The target is subunit 10 of the anaphase-promoting complex from the tick Ixodes scapularis, part of a ubiquitin ligase that regulates cell division.

Target sequence: MLQDAQDVFNLENHGRVREVGSQAVWSVSSGRRGHGVSQLRDGDLDTFWQSDGELPHRIDVQFGRRLSIQAVLINVCHDLDENFTPNVVSVSAGNDPHDMRTVGGVSMTRPSGWVLIETEDSEERPPRAFCLRLYVHINHQFGMDSRVRQMKVYTPAQETVVSTLPEEVTFSSLECRMFSRIR

The binder is a 66-residue miniprotein that meets the target with two helices and the loop between them.

Starting binder: DKDILERIKKQFKSLAKLALEQKKQGYKSLAKFFKKEAKKLLKKYKKFKKNDGIEKIFKVFFSYLN

Modelled complex:
């Protein structure tokens, strides 16, 4: 269904998916001083997380509740980062860090910008998970350390729909209440 | 470079293990993905080192993954 990052942004603009990374605790397998988790999430495409450990490098995302993981986006730029640019990436999801299953992967050739990693279970549905993990397996040009400039995690939108009524309408006489919000 | 060749070997083993795990669990698309990426590494390895015999080992491993 999703083919690229623009599809995710279109769904987000229409209220169909929601970015939920702010609800999670983020950690990385390694990080150069000044190039850690803060840079992955600061909304600044000129900053980046940079590993300083061994491959495969990891980004871990832990939520306080189980969520359906629709898509993962990363921002990378081969033109600027060269051999620090990820080439082969996978995403795992599960209920705790020791019980994870691979749910997606992508191979990137000279990427520049947002890259979609679509996640699904064996029935082609968004996996439900407390924990998400991104692995960088291979960098371009056989680089050892990786840079990722941003990472976003999307869930199908949970309904919090508020109806704006033109006049007062009491729901006290109804057996069913429904709130909706048009975006 | 010898360090690059060792990294390619480690990366191949990692991708091959992932492909096998996906195949055992019935995830055909992901198994094919990891197998394809492992095959790309084998081609890169062959460009760096001719006639070292490692290709036979990789071919057996790929056959097992099918």
């Amino acid at each position: 269904m999703l083919q690229d990052a623009q599809d995710v942004f279109n769904l987000e603009n229409h209220g169909r998916v929601r970015e939920v990374g702010s609800q999670a605790v983020w950690s990385v397998s390694s990080g150069r001083r000044g190039h850690g988790v803060s840079q992955l999430r600061d909304g600044d495409l000129d900053t980046f997380w940079q590993s300083d450990g061994e491959l495969p490098h990891r980004i871990d995302v832990q939520f306080g509740r189980r969520l359906s993981i629709q898509a993962v986006l990363i921002n990378v730029c081969h033109d600027l980062d060269e051999n620090f640019t990820p080439n082969v990436v996978s995403v795992s999801a599960g209920n705790d860090p020791h019980d994870m299953r691979t749910v997606g992967g992508v191979s990137m050739t000279r990427p520049s910008g947002w890259v979609l990693i679509e996640t699904e279970d064996s029935e082609e549905r968004p996996p439900r998970a407390f924990c998400l993990r991104l692995y960088v397996h291979i960098n371009h040009q056989f680089g050892m350390d990786s840079r990722v400039r941003q990472m976003k995690v999307y869930t199908p939108a949970q309904e919090t729909v508020v109806s704006t009524l033109p006049e007062e309408v009491t729901f006290s006489s109804l057996e069913c209440r429904m709130f909706s919000r048009i975006r | 470079d010898k360090d690059i060749l060792e990294r390619i070997k480690k990366q191949f083993k990692s991708l091959a293990k992932l492909a096998l795990e996906q195949k055992k669990q019935g995830y055909k698309s992901l198994a094919k993905f990891f197998k394809k990426e492992a095959k790309k590494l084998l081609k890169k390895y062959k460009k760096f080192k001719k006639n070292d015999g490692i290709e036979k080992i990789f071919k057996v491993f790929f056959s097992y993954l099918n």

The site is a face of target strands, including Val88, Ser90, Arg101 through Ser107, His137 and Ile138, bordered by loops carrying Ser122, Phe142 and Met144. Every complex here is a computer model, and every outcome a prediction, never a measurement. Each design mutates the best one so far, the incumbent, and is compared with it.

Q: In the binder's second helix, Phe33 lies against the target's Val88, Gly105, Val106 and Ser107, and Leu41 against its Ile138. What does F33L/L41A do?

A: Predicted binding is much weaker, and the model finds no reliable placement for the binder. Both side chains shrink, probably leaving hydrophobic surface uncovered, though their effects cannot be separated.

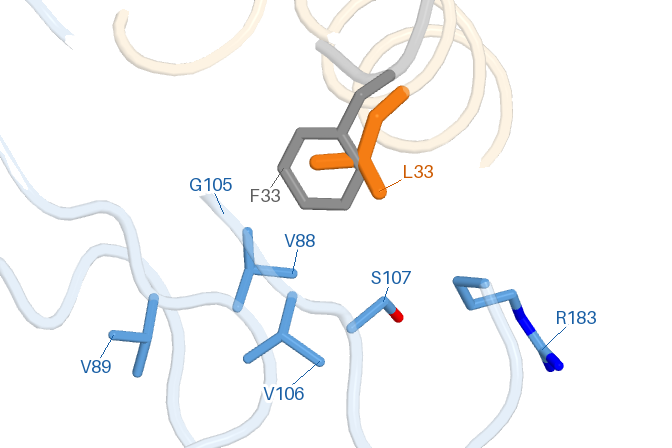
F33L near the target's Val88 and Gly105 to Ser107, with the old side chain gray, the new one orange and target residues blue. Each close-up shows one of several predicted models, with close polar atoms joined by dashes; some don't hold up in repeat predictions, and the text doesn't count them.

Q: What about F33W alone, putting a larger ring where Phe33 covers the target's Val88 and Gly105 to Ser107?

A: This also gives much weaker predicted binding, with no dependable pose. Glycine leaves a flat spot on a strand where a ring can lie, but tryptophan may be too broad for this one.

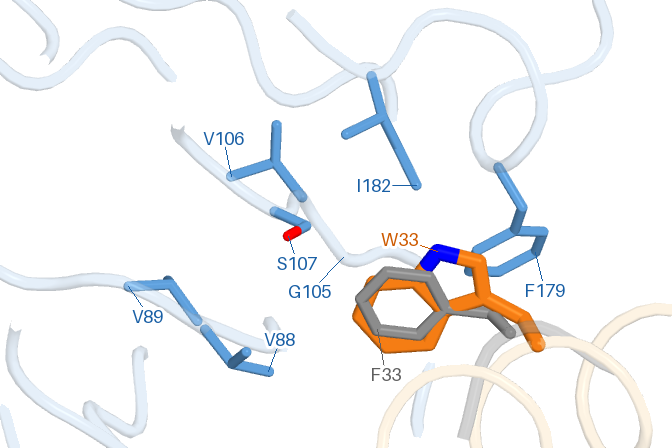
F33W beside the target's Val88, Val89 and Gly105 to Ser107.

Q: Further along that helix, the binder's Glu37 rests on the target's Val88 and hydrogen-bonds to its Ser107. How does E37D fare?

A: Predicted binding falls sharply, and the binder's position becomes uncertain. Aspartate keeps the charge but is one carbon shorter, so the likely issue is reach, both across Val88 and to Ser107.

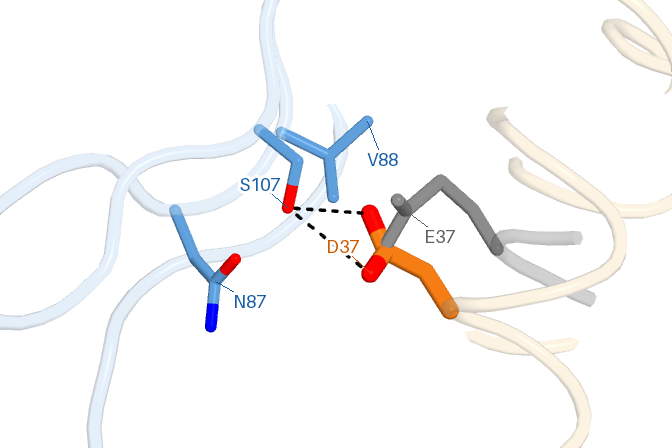
E37D with the target's Asn87, Val88 and Ser107.

Q: F33N puts a small amide in place of the ring on the target's Val88 and Gly105 to Ser107. What follows?

A: The prediction is far weaker binding, without a trustworthy pose. Asparagine presumably offers too little flat, nonpolar surface to cover these strands.

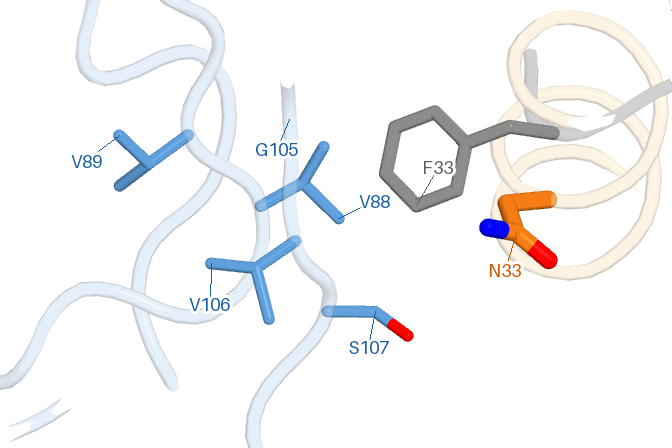
F33N facing the target's Val88 and Gly105 to Ser107.

Q: The binder's Gln22, in the first helix, only grazes the target's Thr102, while Glu37 meets Val88 and Ser107. What comes of Q22Y/E37T?

A: Predicted binding is much weaker, and no convincing complex emerges. Threonine, like aspartate, may be too short at position 37, but the bulky tyrosine could also contribute.

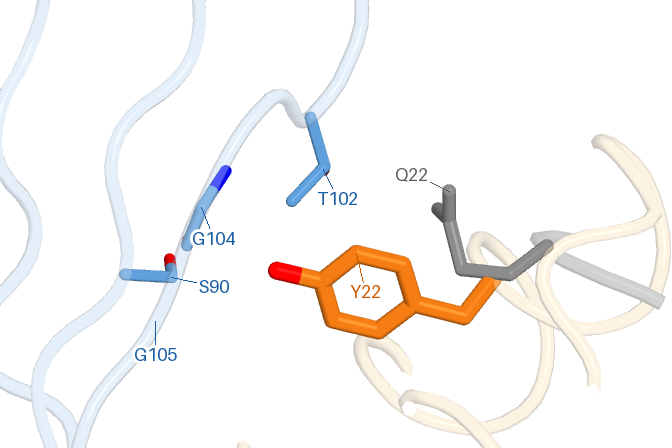
Q22Y near the target's Ser90, Thr102, Gly104 and Gly105.

Q: Arg7, in the binder's first helix, hydrogen-bonds to the backbone of the target's Phe142 and leans on Met144. What is the effect of R7F?

A: Binding is predicted to be weaker. The new ring packs against the target's Leu55, Phe142 and Met144 but cannot donate a hydrogen bond. The added packing apparently does not repay that loss.

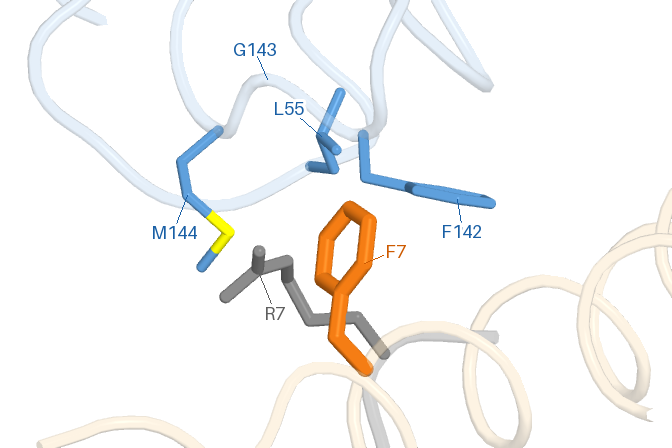
R7F among the target's Leu55, Phe142, Gly143 and Met144.

Q: The binder's Leu41 sits against the target's Ile138. What happens with its isomer, in L41I?

A: Predicted binding weakens. Ile41 still touches Ile138, but the binder's Phe48 loses the target's Phe142. Isoleucine branches closer to the backbone, which may shift how the second helix sits.

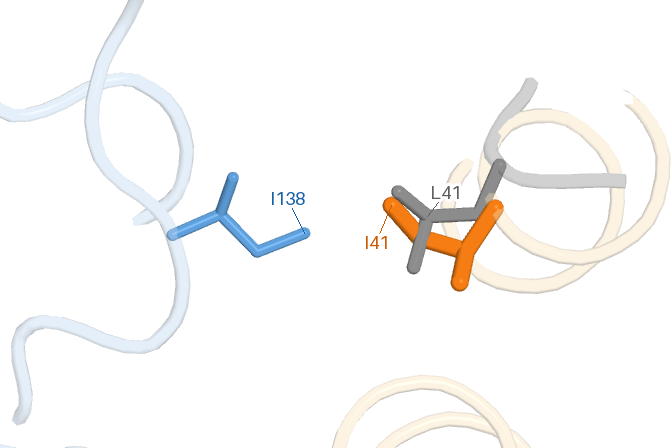
L41I next to the target's Ile138.

Q: Ile4, early in the binder's first helix, touches the target's Phe142, and Phe33 spans Val88 and Gly105 to Ser107. Where does I4V/F33L leave us?

A: With weaker predicted binding. Val4 has no lasting target contact, and Leu33 keeps only Val106. The binder's Leu30 loses Val103, although its Leu15, Leu18 and Gln22 pick up Ile138, His137 and Thr102, respectively. Either shortened side chain could be responsible. Since Leu33 allows a pose here, L41A may have added to the earlier loss with F33L/L41A.

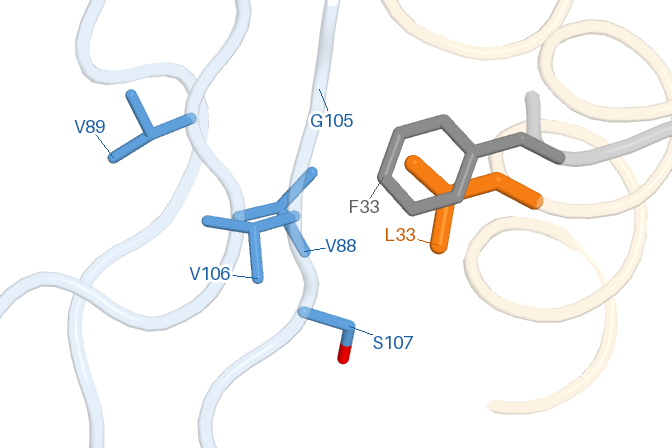
F33L against the target's Val88, Val89 and Gly105 to Ser107.

Q: Arg7 contacts the target's Phe142 backbone and Met144, and Phe34, in the binder's second helix, covers Ser90 and Thr102. How does R7W/F34E compare?

A: Its predicted binding is far weaker, with no settled pose. Tryptophan is unlikely to reproduce arginine's hydrogen bond, and glutamate puts a charge where a ring was packed. Either or both may matter.

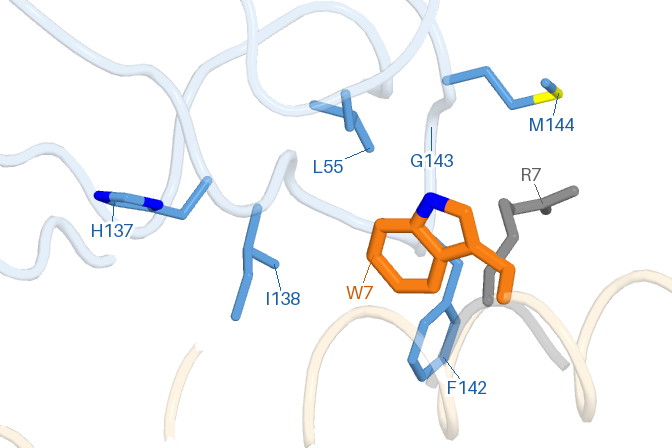
R7W, overlaid on the incumbent's pose, near the target's Leu55, Ile138, Phe142 and Met144.

Q: In the binder's second helix, Leu30 lies along the target's Thr102 to Gly104, and Phe34 on Ser90 and Thr102. What do you expect from L30M/F34W?

A: Predicted binding comes out weaker. Met30 holds only Gly104, while Trp34 meets Val88, Ser90 and Gly105. The binder's Phe33 loses Val88, and its Tyr27 trades Arg101 for Asp121, although Gln22 gains packing and a backbone hydrogen bond at Thr102. The pair seems to disturb a close fit among neighboring side chains.

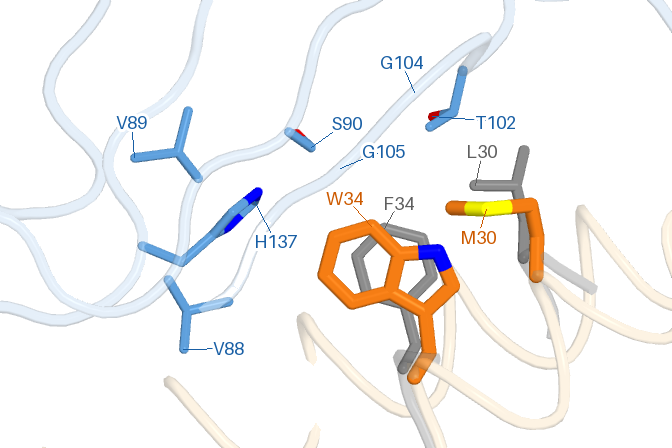
F34W and L30M over the target's Val88, Ser90, Thr102, Gly104 and Gly105.

Q: In the binder's first helix, Ile4 touches the target's Phe142 and Gln11 its Ile138. What does I4L/Q11M bring?

A: Predicted binding is essentially unchanged, so the starting design remains the incumbent. Leu4 keeps Phe142, Met11 reaches Leu55, Ile138 and Phe142, and the binder's Leu41 also gains Phe142. The contacts do not explain why this extra packing yields nothing.

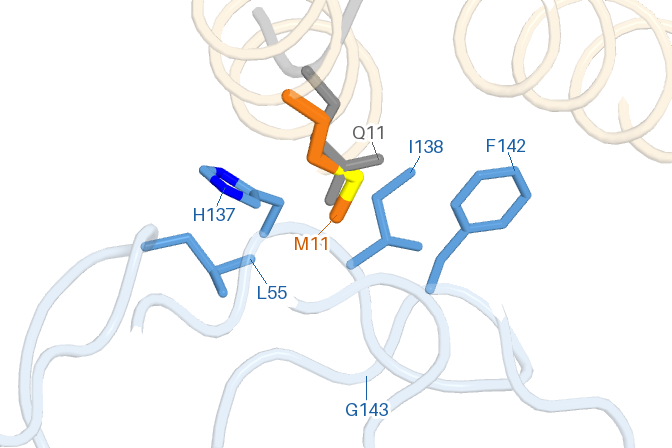
Q11M with the target's Leu55, His137, Ile138 and Phe142.

Q: Tyr45, in the binder's second helix, has no persistent contact with the target. What does Y45A do?

A: Predicted binding is stronger, and this becomes the incumbent. Ala45 only brushes the target's Phe142. Elsewhere, the binder's Leu15 gains Ile138 and its Lys44 hydrogen-bonds to Asn87, while Phe33 loses Ser107. The benefit is probably indirect: removing a bulky ring may let the helices settle differently.

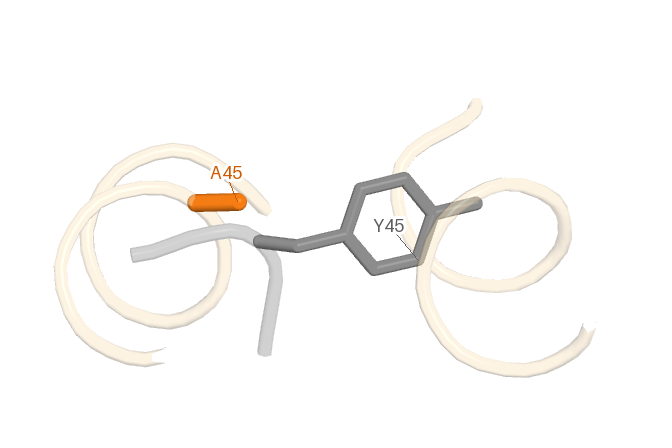
Y45A, with no target residue near enough to be drawn.

Q: With Ala45 in place, consider the binder's Leu30, lying along the target's Thr102 to Gly104. What is the result of L30G?

A: Weaker binding is predicted. Gly30 scarcely reaches Thr102, the binder's Tyr27 loses Ser122, and the Lys44 bond to Asn87 goes, although Phe34 gains His137. Glycine removes the side chain covering this strand and may also loosen the helix.

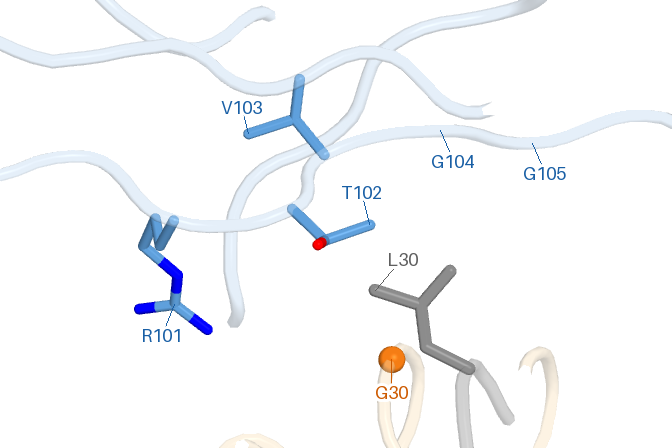
L30G beside the target's Arg101 to Gly105.

Q: In the binder's first helix, Ile8 packs against the target's Phe142, and Gln25 just skims its Arg101. How does I8S/Q25R turn out?

A: Predicted binding strengthens, and both mutations join Y45A in the new incumbent. Ser8 hardly touches Phe142. Arg25 forms a salt bridge with the target's Asp121 and a hydrogen bond to the Thr102 backbone, despite the like charge of nearby Arg101.

The binder's Gln11 and Tyr27 now hydrogen-bond to the backbones of His137 and Glu120, respectively, and Phe33 regains Ser107. Tyr27 stops packing on Arg101, and Lys44 lets go of Asn87. The new polar links plausibly explain the gain, but neither mutation is tested alone.

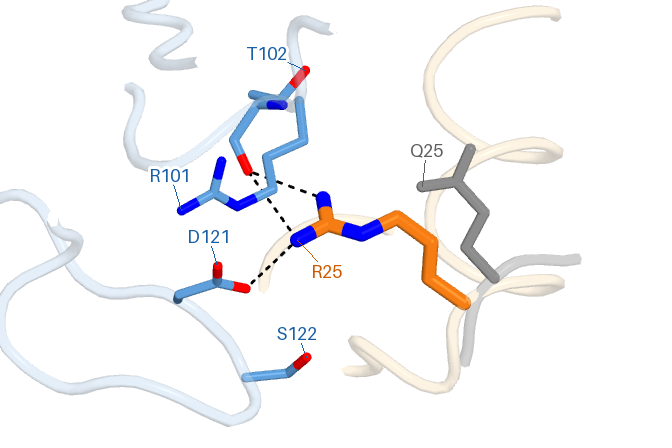
Q25R with the target's Arg101, Thr102, Asp121 and Ser122.

Q: In this incumbent, the binder's Gln11 hydrogen-bonds to the backbone of the target's His137. What does Q11M do by itself?

A: It makes predicted binding weaker. Met11 packs against Leu55 and Ile138, and the binder's Lys44 recovers Asn87, but the backbone bond is gone. This may explain the contrast with I4L/Q11M, made when Gln11 had no such bond to lose.

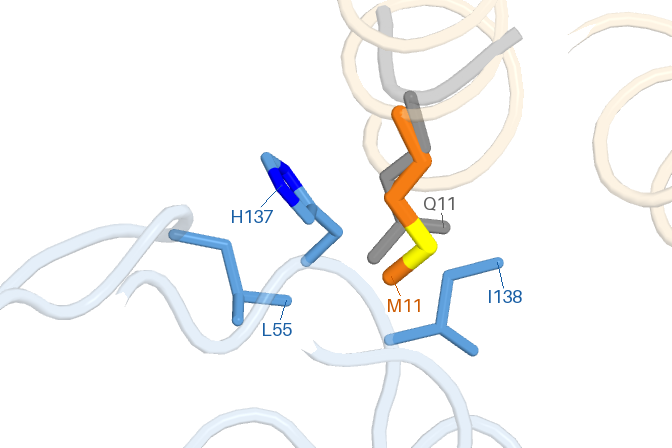
Q11M near the target's Leu55, His137 and Ile138.

Q: Leu18, in the binder's first helix, lightly touches the target's Thr102 and His137, and Phe48, in the second, rests on Phe142. What about L18H/F48V?

A: Predicted binding drops steeply, leaving no credible pose. Valine probably cannot replace the ring against Phe142, and a polar histidine may disturb packing around position 18. Their shares are unknown.

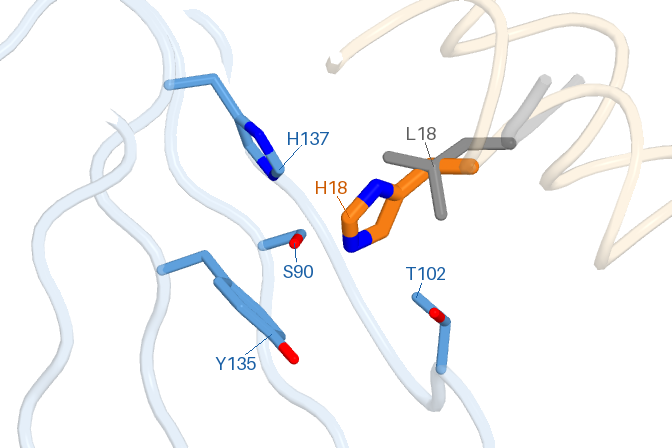
L18H near the target's Ser90, Thr102, Tyr135 and His137.

Q: The binder's Phe33 covers the target's Val88 and Gly105 to Ser107, and Lys44, in the same helix, lies against Phe142. How does F33W/K44A fare?

A: Predicted binding is far weaker, and the binder has no well-defined placement. F33W alone did the same to the starting design, so it may suffice here, and we learn little about Lys44.

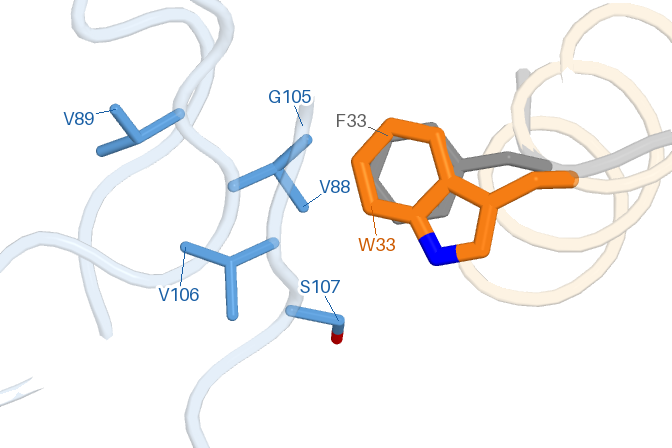
F33W, overlaid on the incumbent's pose, by the target's Val88 and Gly105 to Ser107.

Q: Tyr27, in the binder's loop, hydrogen-bonds to the target's Glu120 backbone and packs against Asp121 and Ser122, while Leu18 grazes Thr102 and His137. What follows from L18H/Y27N?

A: Much weaker predicted binding. His18 packs against His137, and the binder's Gln11 gains Leu55, but Asn27 makes no stable contact and Arg25 loses its bond to the Thr102 backbone. Asparagine seems too short to reach the target's loop. Still, both designs containing His18 lose heavily, so it may share the blame.

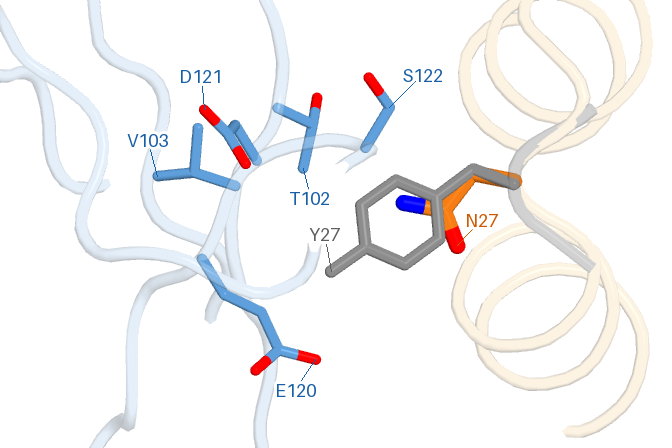
Y27N with the target's Thr102, Val103 and Glu120 to Ser122.

The best design overall is therefore I8S/Q25R/Y45A, with a confidently modeled interface and much stronger predicted binding than the start.

Final binder: DKDILERSKKQFKSLAKLALEQKKRGYKSLAKFFKKEAKKLLKKAKKFKKNDGIEKIFKVFFSYLN

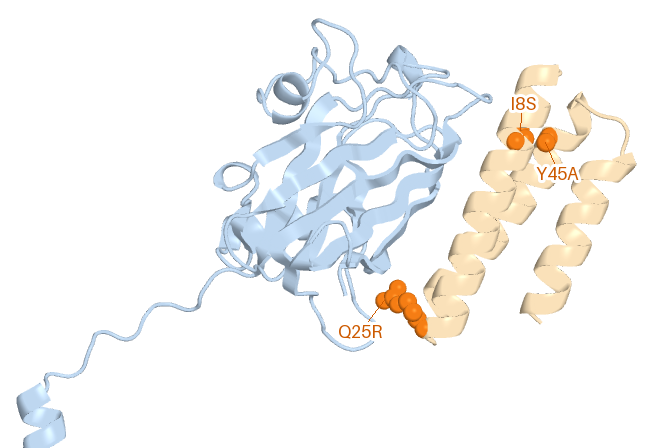
The whole final complex, with the target pale blue, the binder pale orange and side chains that differ from the start as orange spheres.

What does this target want from a binder? On its strands, the predictions favor closely fitted nonpolar side chains: binder Leu30 along Thr102 to Gly104, Phe33 over Val88 and Gly105 to Ser107, and Leu41 on Ile138. Glu37 supplies the length to reach the target's Ser107. Phe34 on Ser90 and Thr102, and Ile4, Lys44 and Phe48 around the target's Phe142, also belong to the favored design, though they are only changed in pairs.

Around that packing, the predictions favor long side chains that hydrogen-bond to the target's backbone: binder Arg7 to Phe142, Gln11 to His137, Arg25 to Thr102 and Tyr27 to Glu120. Salt bridges join the binder's Arg25 to Asp121 and its Lys10 to Glu54. Alanine is preferred to tyrosine at binder position 45, and serine at 8 is accepted alongside Arg25.

The predictions argue against resizing the binder's Phe33, shortening Glu37, stripping Leu30, moving the branch of Leu41, or trading the backbone hydrogen bonds of Arg7 and Gln11 for more hydrophobic contact.